A binder for this site faces a mixed chemical problem: greasy leucine and valine side chains lie among charged ones, so it must cover the former while accommodating the latter. The target is a type 1 periplasmic binding fold superfamily protein from Schleiferiaceae, possibly just one domain of it. All structures and binding outcomes here are computational estimates, and none has been measured.

Target sequence: MSYSAKLLLAISLTILLSNACKKEKPEVPKENELITTLEFLLKNSENPADSVVLRFFDLDGMGGIPPQVSQVGEIKANQAYRGSLNLWDETQTPPGNVNVEILATAKDHQFFYIPEEIEAQFIYKDFDPNGKPLGLLVDVITGNPSSGSLRIVLRHYPDKNAPDVAQGNIENAGGSTDIEAVFPIEIKP

Starting binder, 67 residues: MKVKDAIYAFKDLLGRVPTVEEIEDYLDENDGKIETKDGNIVTVDDLMLEELKFIAKQYKEMKERMQ

Modelled complex:
Amino acid sequence: MSYSAKLLLAISLTILLSNACKKEKPEVPKENELITTLEFLLKNSENPADSVVLRFFDLDGMGGIPPQVSQVGEIKANQAYRGSLNLWDETQTPPGNVNVEILATAKDHQFFYIPEEIEAQFIYKDFDPNGKPLGLLVDVITGNPSSGSLRIVLRHYPDKNAPDVAQGNIENAGGSTDIEAVFPIEIKP
Amino acid sequence: MKVKDAIYAFKDLLGRVPTVEEIEDYLDENDGKIETKDGNIVTVDDLMLEELKFIAKQYKEMKERMQ
Repeated sequence: MSYSAKLLLAISLTILLSNACKKEKPEVPKENELITTLEFLLKNSENPADSVVLRFFDLDGMGGIPPQVSQVGEIKANQAYRGSLNLWDETQTPPGNVNVEILATAKDHQFFYIPEEIEAQFIYKDFDPNGKPLGLLVDVITGNPSSGSLRIVLRHYPDKNAPDVAQGNIENAGGSTDIEAVFPIEIKP
Repeated sequence: MKVKDAIYAFKDLLGRVPTVEEIEDYLDENDGKIETKDGNIVTVDDLMLEELKFIAKQYKEMKERMQ
């Protein structure tokens, strides 16, 4: 589905579906959300015109095209930002926004925000119908100036009751990864 | 039927994600049913209605928060 258009259908990584499934305890071949693009928008809570967009694009299955990452705006130290994710399937015309599918399956999904060498805290602001985190919305509280990376991972079928998973720690989450985006980050004075 | 089929049926009908009020009004006028683009009929039971309203409410909150 994702590649056939000469790179318009490039992302073939995943699958939809299915419910012609038989009754099988462990596996339900799932639907898959084909996600080529993750955009993370930050708006300063006290000055929404101060915004940052981080964009990750990966046409997996395109024969070695590396992911593209970009940033518009600057992340500043000692600020509070309201953050949101938009997920897209850009193999479709027009591009499909995947957020609705994630919301429709919110109990089966969680985003993890994993800083490395940057001073930032991520606080979940949206939750599934069981009150466990989803992570399309987070607040981001930056500390001192620092440079490193942010990894944003979407897990499919995480165990949200496992230790520390509902607090945002991916170690015990399990499940499979739907998308993993890594951004170089500088938190500026 | 899955809530996913219903939410996409509303999205196809309206060209956007529905509001809670639009879901409620449409289903009241259509005997609790909505037709998908492929012609299948989804009957929205009480559980699915709550799931649809959850999606609509969360989507609206996301948009408002990020204005």

At the start, the binder's helix 1 meets target V100, E101 and A104. Its helix 3 runs from target P129 and L103, past L137, to the strands carrying R82 and L41. Each round mutates the running best, initially this design.

Round 1. Statement: M62->L + R65->M would impair recognition of the target. True?

Prediction: True, and severely. In helix 3, L62 keeps methionine's contact with target L137 and adds N99 and L136. M65 still touches target R82 and L137, but gives up arginine's salt bridge to D139 and hydrogen bonds to the G83 and V138 backbone. The binder also shifts. Losing those polar anchors may matter, though neither mutation is tested alone.

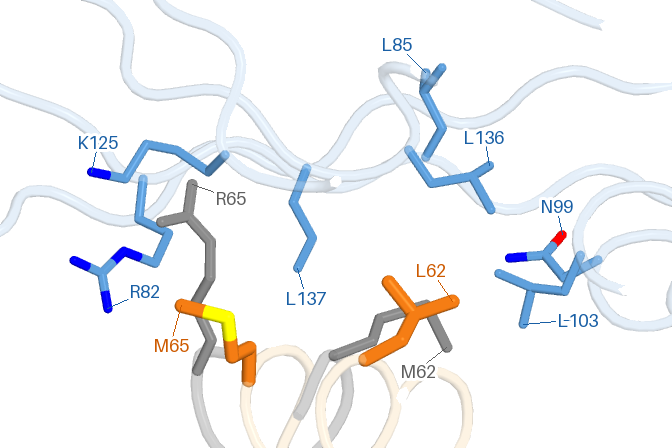
M62->L + R65->M near target R82, L136 and L137, with old side chains gray, new ones orange and target residues blue. These views use one predicted model apiece and draw its polar contacts as dashes; the description keeps to bonds found in a majority of the models.

Round 2. Is E29->D likely to be harmful to binding?

Prediction: No, likely neutral. This helix 2 position has no steady target contact with either acid, so shortening it presumably matters little. The starting design stays.

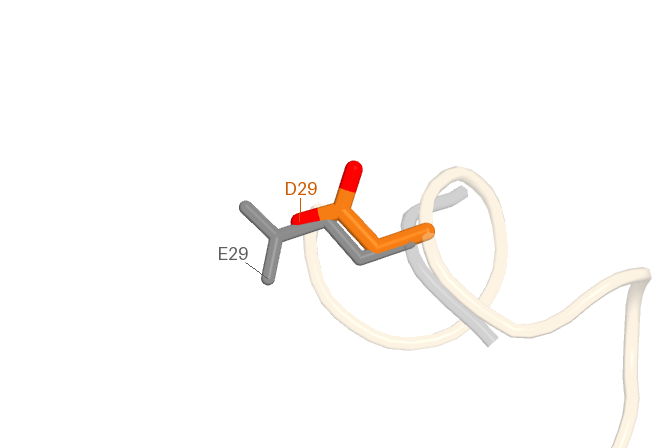
E29->D, with no target residue close enough to draw.

Round 3. Would you kindly tell me whether the R65->W variant binds more tightly or more loosely than the running best?

Prediction: More tightly, and it becomes the running best. Tryptophan gives up the salt bridge to target D139 but packs against R82, K125, L137 and D139, keeping a hydrogen bond to the G83 backbone. Its broad ring probably suits the leucine and the long hydrocarbon stems of the basic residues, and it removes a positive charge beside R82.

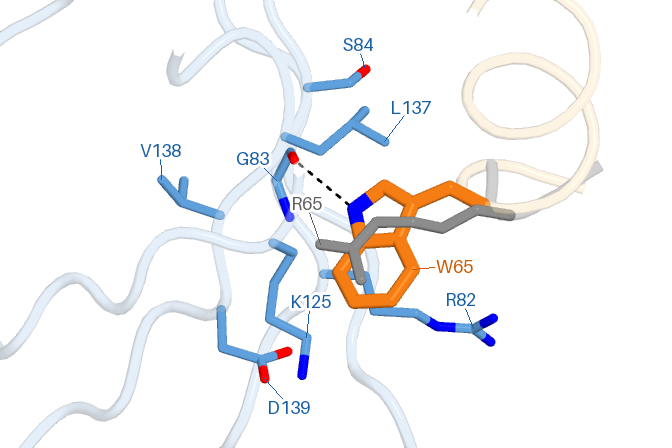
R65->W among target R82, G83, K125, L137 and D139.

Round 4. Statement: W65->K would impair recognition. True?

Prediction: True, to a large degree. The model finds no reliable placement for this variant, so its contacts are unknown. Lysine plausibly returns a positive charge near target R82 and K125 without tryptophan's surface or arginine's range of hydrogen bonds.

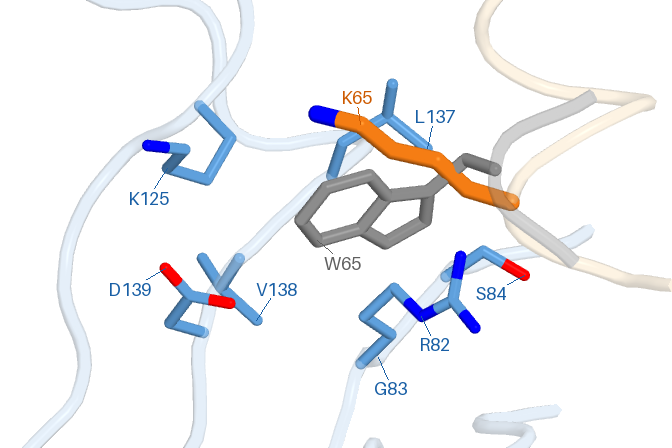
W65->K laid onto the earlier design's pose, near target R82, K125 and D139.

Round 5. Is I7->E + F54->L likely to harm binding?

Prediction: Yes, likely harmful. In helix 1, E7 keeps isoleucine's contact with target V100 and adds A104, putting a charge against nonpolar groups. In helix 3, F54 covered target A106, D128 and P129, whereas L54 reaches only P129. The binder moves, and its Y8 loses a hydrogen bond to target E101. Either mutation could be responsible.

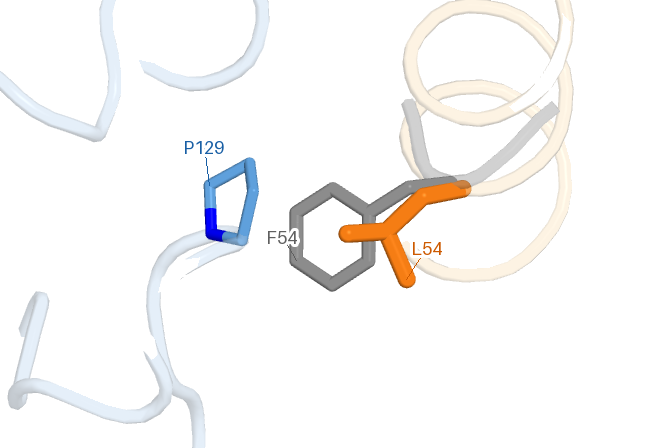
F54->L beside target P129, with the old binder laid onto the new pose.

Round 6. Could you tell me whether M62->I + M66->W binds more tightly or more loosely than the running best?

Prediction: More loosely. I62 adds target L136 to its L137 contact. Near the end of helix 3, W66 keeps target L41, hydrogen-bonds to S84 and reaches E39, L85 and N86, but leaves methionine's contacts with L42, K43, R82 and G83. The ring may be too bulky for methionine's place, although the pair hides each mutation's share.

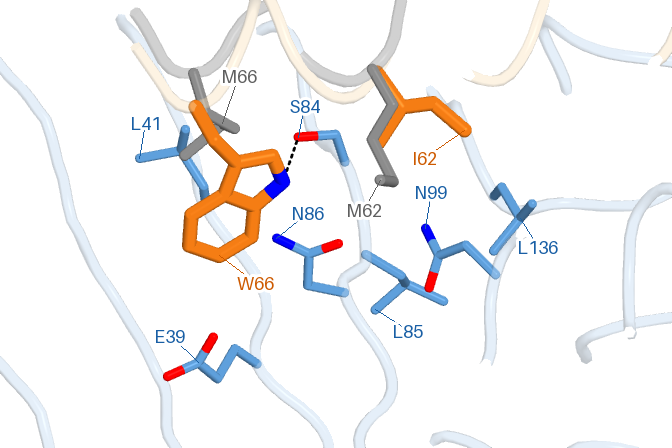
M62->I + M66->W near target L41, S84, N86 and L136, with the old binder laid onto the new pose.

Round 7. Statement: F54->E would impair recognition. True?

Prediction: True, recognition would suffer. Phenylalanine's packing on target A106, D128 and P129 disappears, glutamate finds no lasting partner, and the binder shifts. An acid is probably a poor substitute for a ring beside a proline and an aspartate.

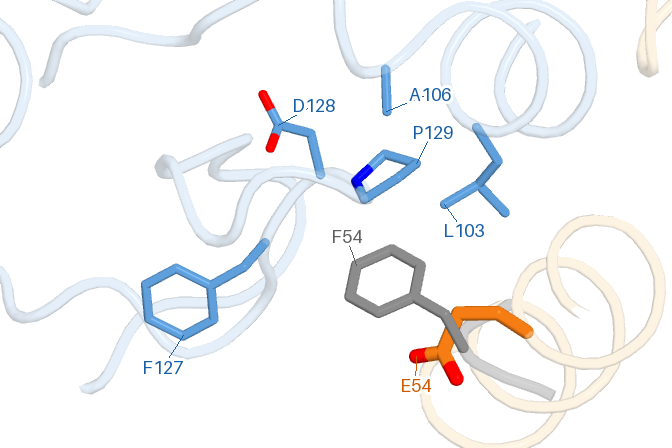
F54->E near target A106, F127, D128 and P129.

Round 8. Is W65->L likely to be harmful to binding?

Prediction: Yes, likely very harmful. Leucine packs only on target R82, losing K125, L137, D139 and the hydrogen bond to G83, though its backbone now bonds to K43. Being hydrophobic is apparently not enough to span this patch.

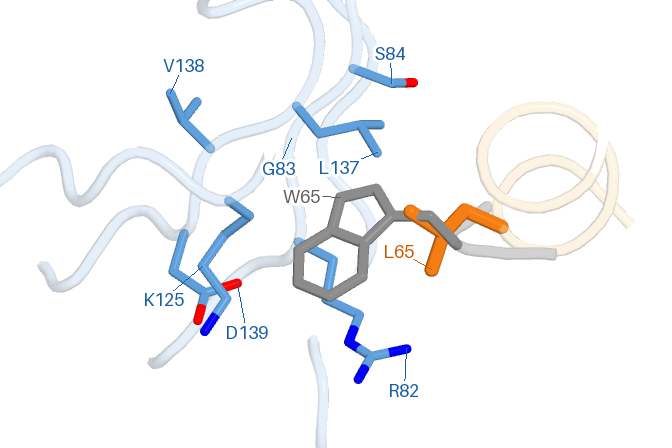
W65->L near target R82, K125, L137 and D139.

Round 9. Please, does I55->Q bind more tightly or more loosely than the running best?

Prediction: Much more loosely. Isoleucine in helix 3 rests on target L103 and A104, while glutamine keeps only A104. The binder shifts, and its I7 leaves target V100. A polar amide seems ill suited to this greasy stretch of target helix.

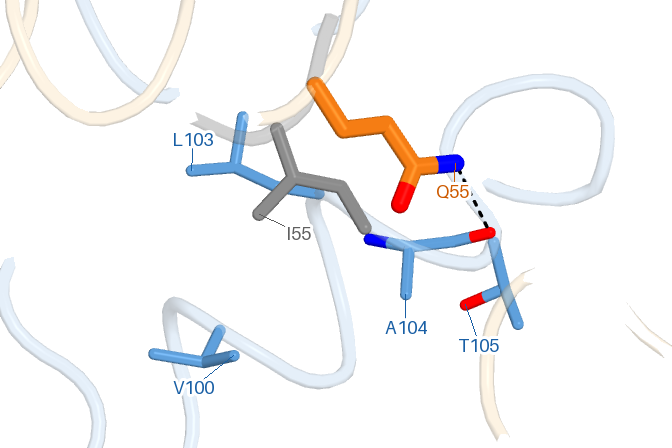
I55->Q beside target V100, L103 and A104.

Round 10. Statement: M66->Q would impair recognition. True?

Prediction: Not true; recognition would improve, and Q66 joins W65 in the running best. Glutamine packs less widely than methionine, but retains target L41 and S84 and adds a hydrogen bond to S84. The backbone of binder Q67 also gains a bond to target K43. A slender side chain with a polar tip appears to suit this partly polar strand surface.

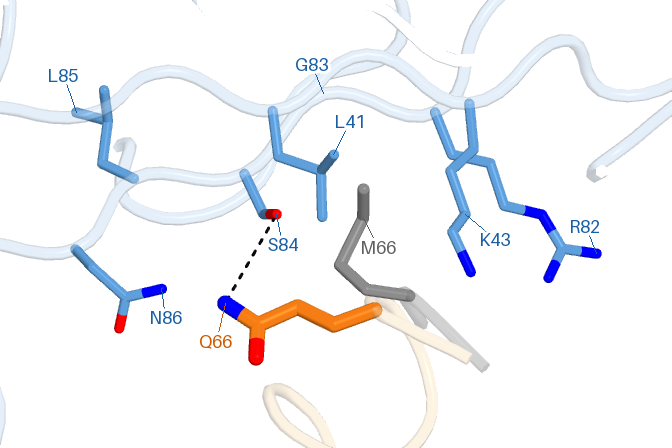
M66->Q near target L41, K43, S84 and N86.

Round 11. Is D38->Y + W65->D likely to hurt binding?

Prediction: Yes, likely by a wide margin. Binder loop position 38, previously without a steady contact, now touches target E27 and P29. D65 forms a salt bridge with target R82 but loses tryptophan's packing, and the binder shifts. Given the earlier replacements of W65, the missing ring is the likelier cause, though the pair cannot prove it.

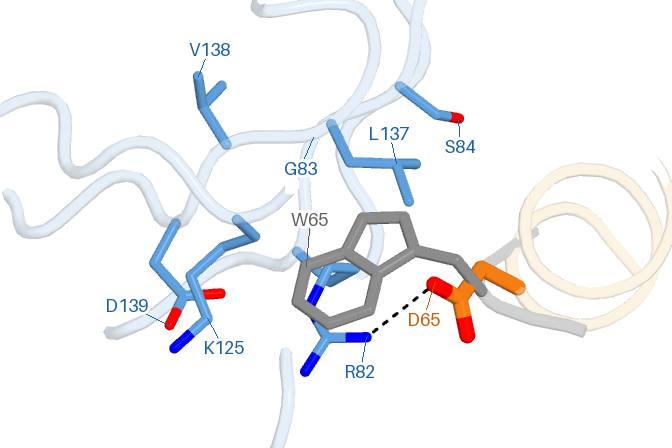
W65->D near target R82, K125, L137 and D139.

Round 12. May I ask whether V17->L + F54->W binds more tightly or more loosely than the running best?

Prediction: Far more loosely. Binder loop residue V17 only grazed target V100, and leucine now packs against it. W54 touches target A106, D128 and P129, just as phenylalanine did. Elsewhere, binder Q58 loses target L103 and binder Y59 loses V100. Extra bulk may disturb these neighbors, but the contacts do not fully explain so large a drop.

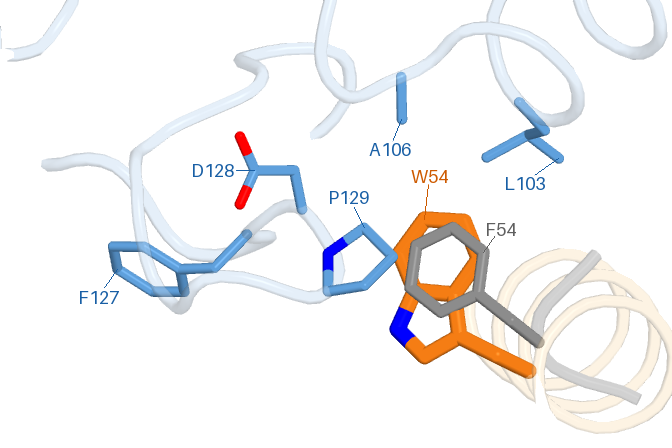
F54->W beside target A106, D128 and P129.

Round 13. Statement: M48->L would impair recognition. True?

Prediction: Not true; recognition holds steady. Neither hydrophobic side chain at this helix 3 position engages the target consistently, and the running best keeps methionine.

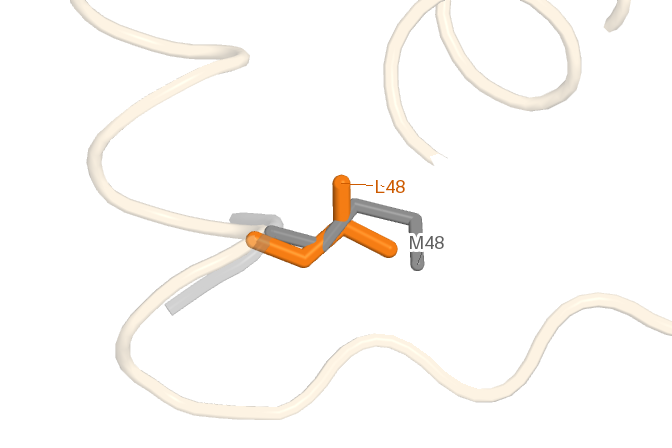
M48->L, with no target residue near enough to show.

Round 14. Is W65->T likely to be harmful to binding?

Prediction: Yes, likely harmful. Threonine retains target R82 and L137 but loses K125, D139 and the bond to G83, probably for lack of reach. The contacts leave unclear why the penalty is milder than leucine's.

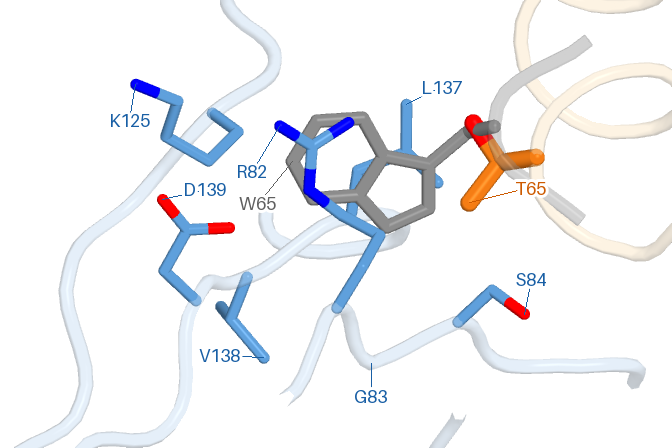
W65->T near target R82, G83, K125 and L137.

Round 15. Would you be so kind as to say whether V17->M binds more tightly or more loosely than the running best?

Prediction: Neither; it binds about as well. Methionine turns a glancing touch on target V100 into packing, while binder Q67 loses its backbone bond to target K43. An added contact need not bring a gain, and V17 stays.

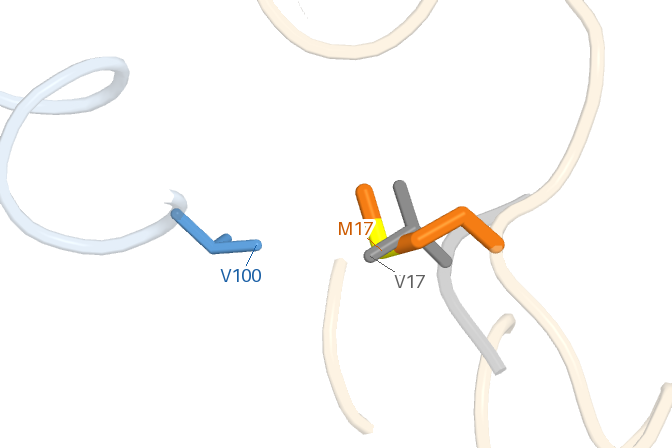
V17->M beside target V100.

Round 16. Statement: E35->A would impair recognition. True?

Prediction: Not true; recognition is essentially unchanged. This position in the binder's first strand makes no stable target contact before or after, so its charge seems dispensable. The mutation is not kept.

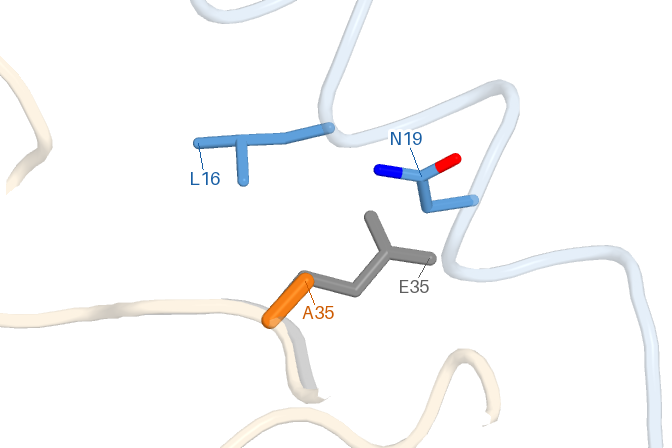
E35->A with target L16 and N19, the old binder laid onto the new pose.

Round 17. Is K11->M + M62->I likely to harm binding?

Prediction: No, likely beneficial, and both enter the running best. In helix 1, M11 packs on target V100, which lysine hardly reached. I62 trades target N99 for L136 while keeping L137, and binder Y59 gains a hydrogen bond to target N97. Better covering of nonpolar side chains is a plausible reason. Neither mutation earns the credit alone, and I62 also appeared in round 6's unfavorable pair.

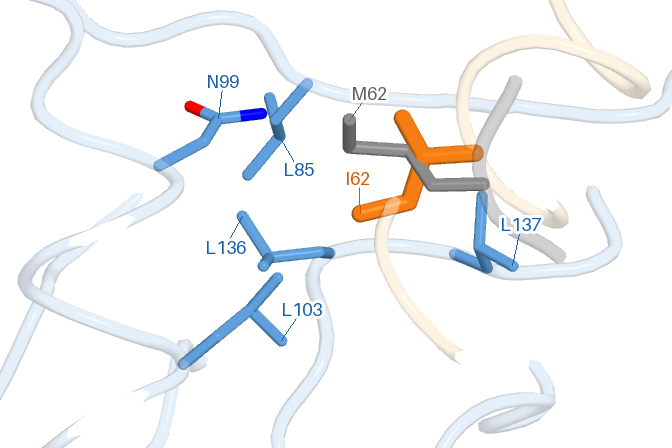
M62->I near target N99, L103, L136 and L137.

Round 18. Would you tell me whether Y8->P binds more tightly or more loosely than the running best?

Prediction: More loosely. Tyrosine packs on target E101 and hydrogen-bonds to it, while proline does neither. Binder K4 also loses its salt bridge to E101, perhaps because proline distorts helix 1.

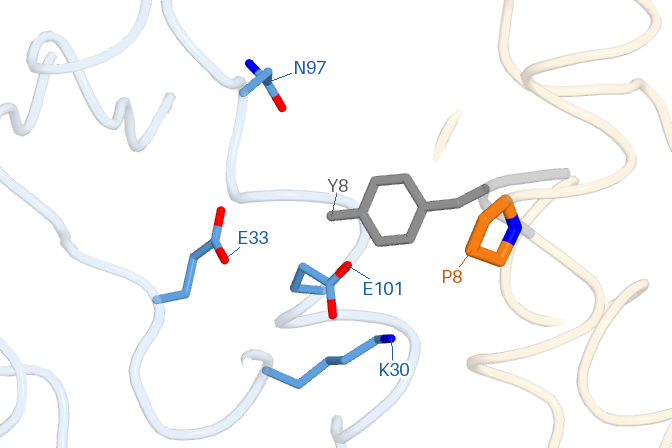
Y8->P near target K30, E33, N97 and E101.

The best design overall comes from round 17 and carries K11->M + M62->I + R65->W + M66->Q. It is predicted to bind far better than the start, with a confidently modelled interface.

Final binder: MKVKDAIYAFMDLLGRVPTVEEIEDYLDENDGKIETKDGNIVTVDDLMLEELKFIAKQYKEIKEWQQ

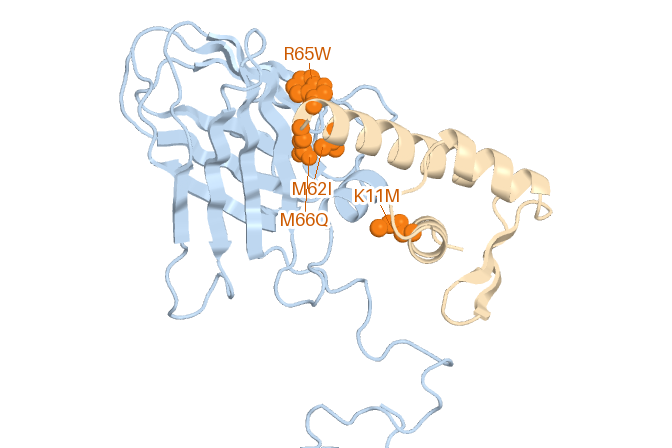
The final complex, with the target pale blue, the binder pale orange and side chains that differ from the start as orange spheres.

For this target, the predictions favor tryptophan at binder position 65, spread across target R82, K125 and L137, and glutamine at 66, hydrogen-bonding to S84 and N86. They favor phenylalanine at 54 against target P129 and a nonpolar residue such as isoleucine at 55 against L103 and A104. Binder I7 and M11 cover target V100 and I62 covers L136 and L137, though these positions were only changed in pairs. Binder K4 and Y8 supply the positive charge and hydroxyl that hold target E101.

The predictions argue against lysine, leucine or threonine at 65, an acid at 54, a polar amide at 55 and proline at 8. Tryptophan at 54 or 66 is suspect, on paired evidence only. The conservative or small changes tried alone at 17, 29, 35 and 48 offer little expected gain.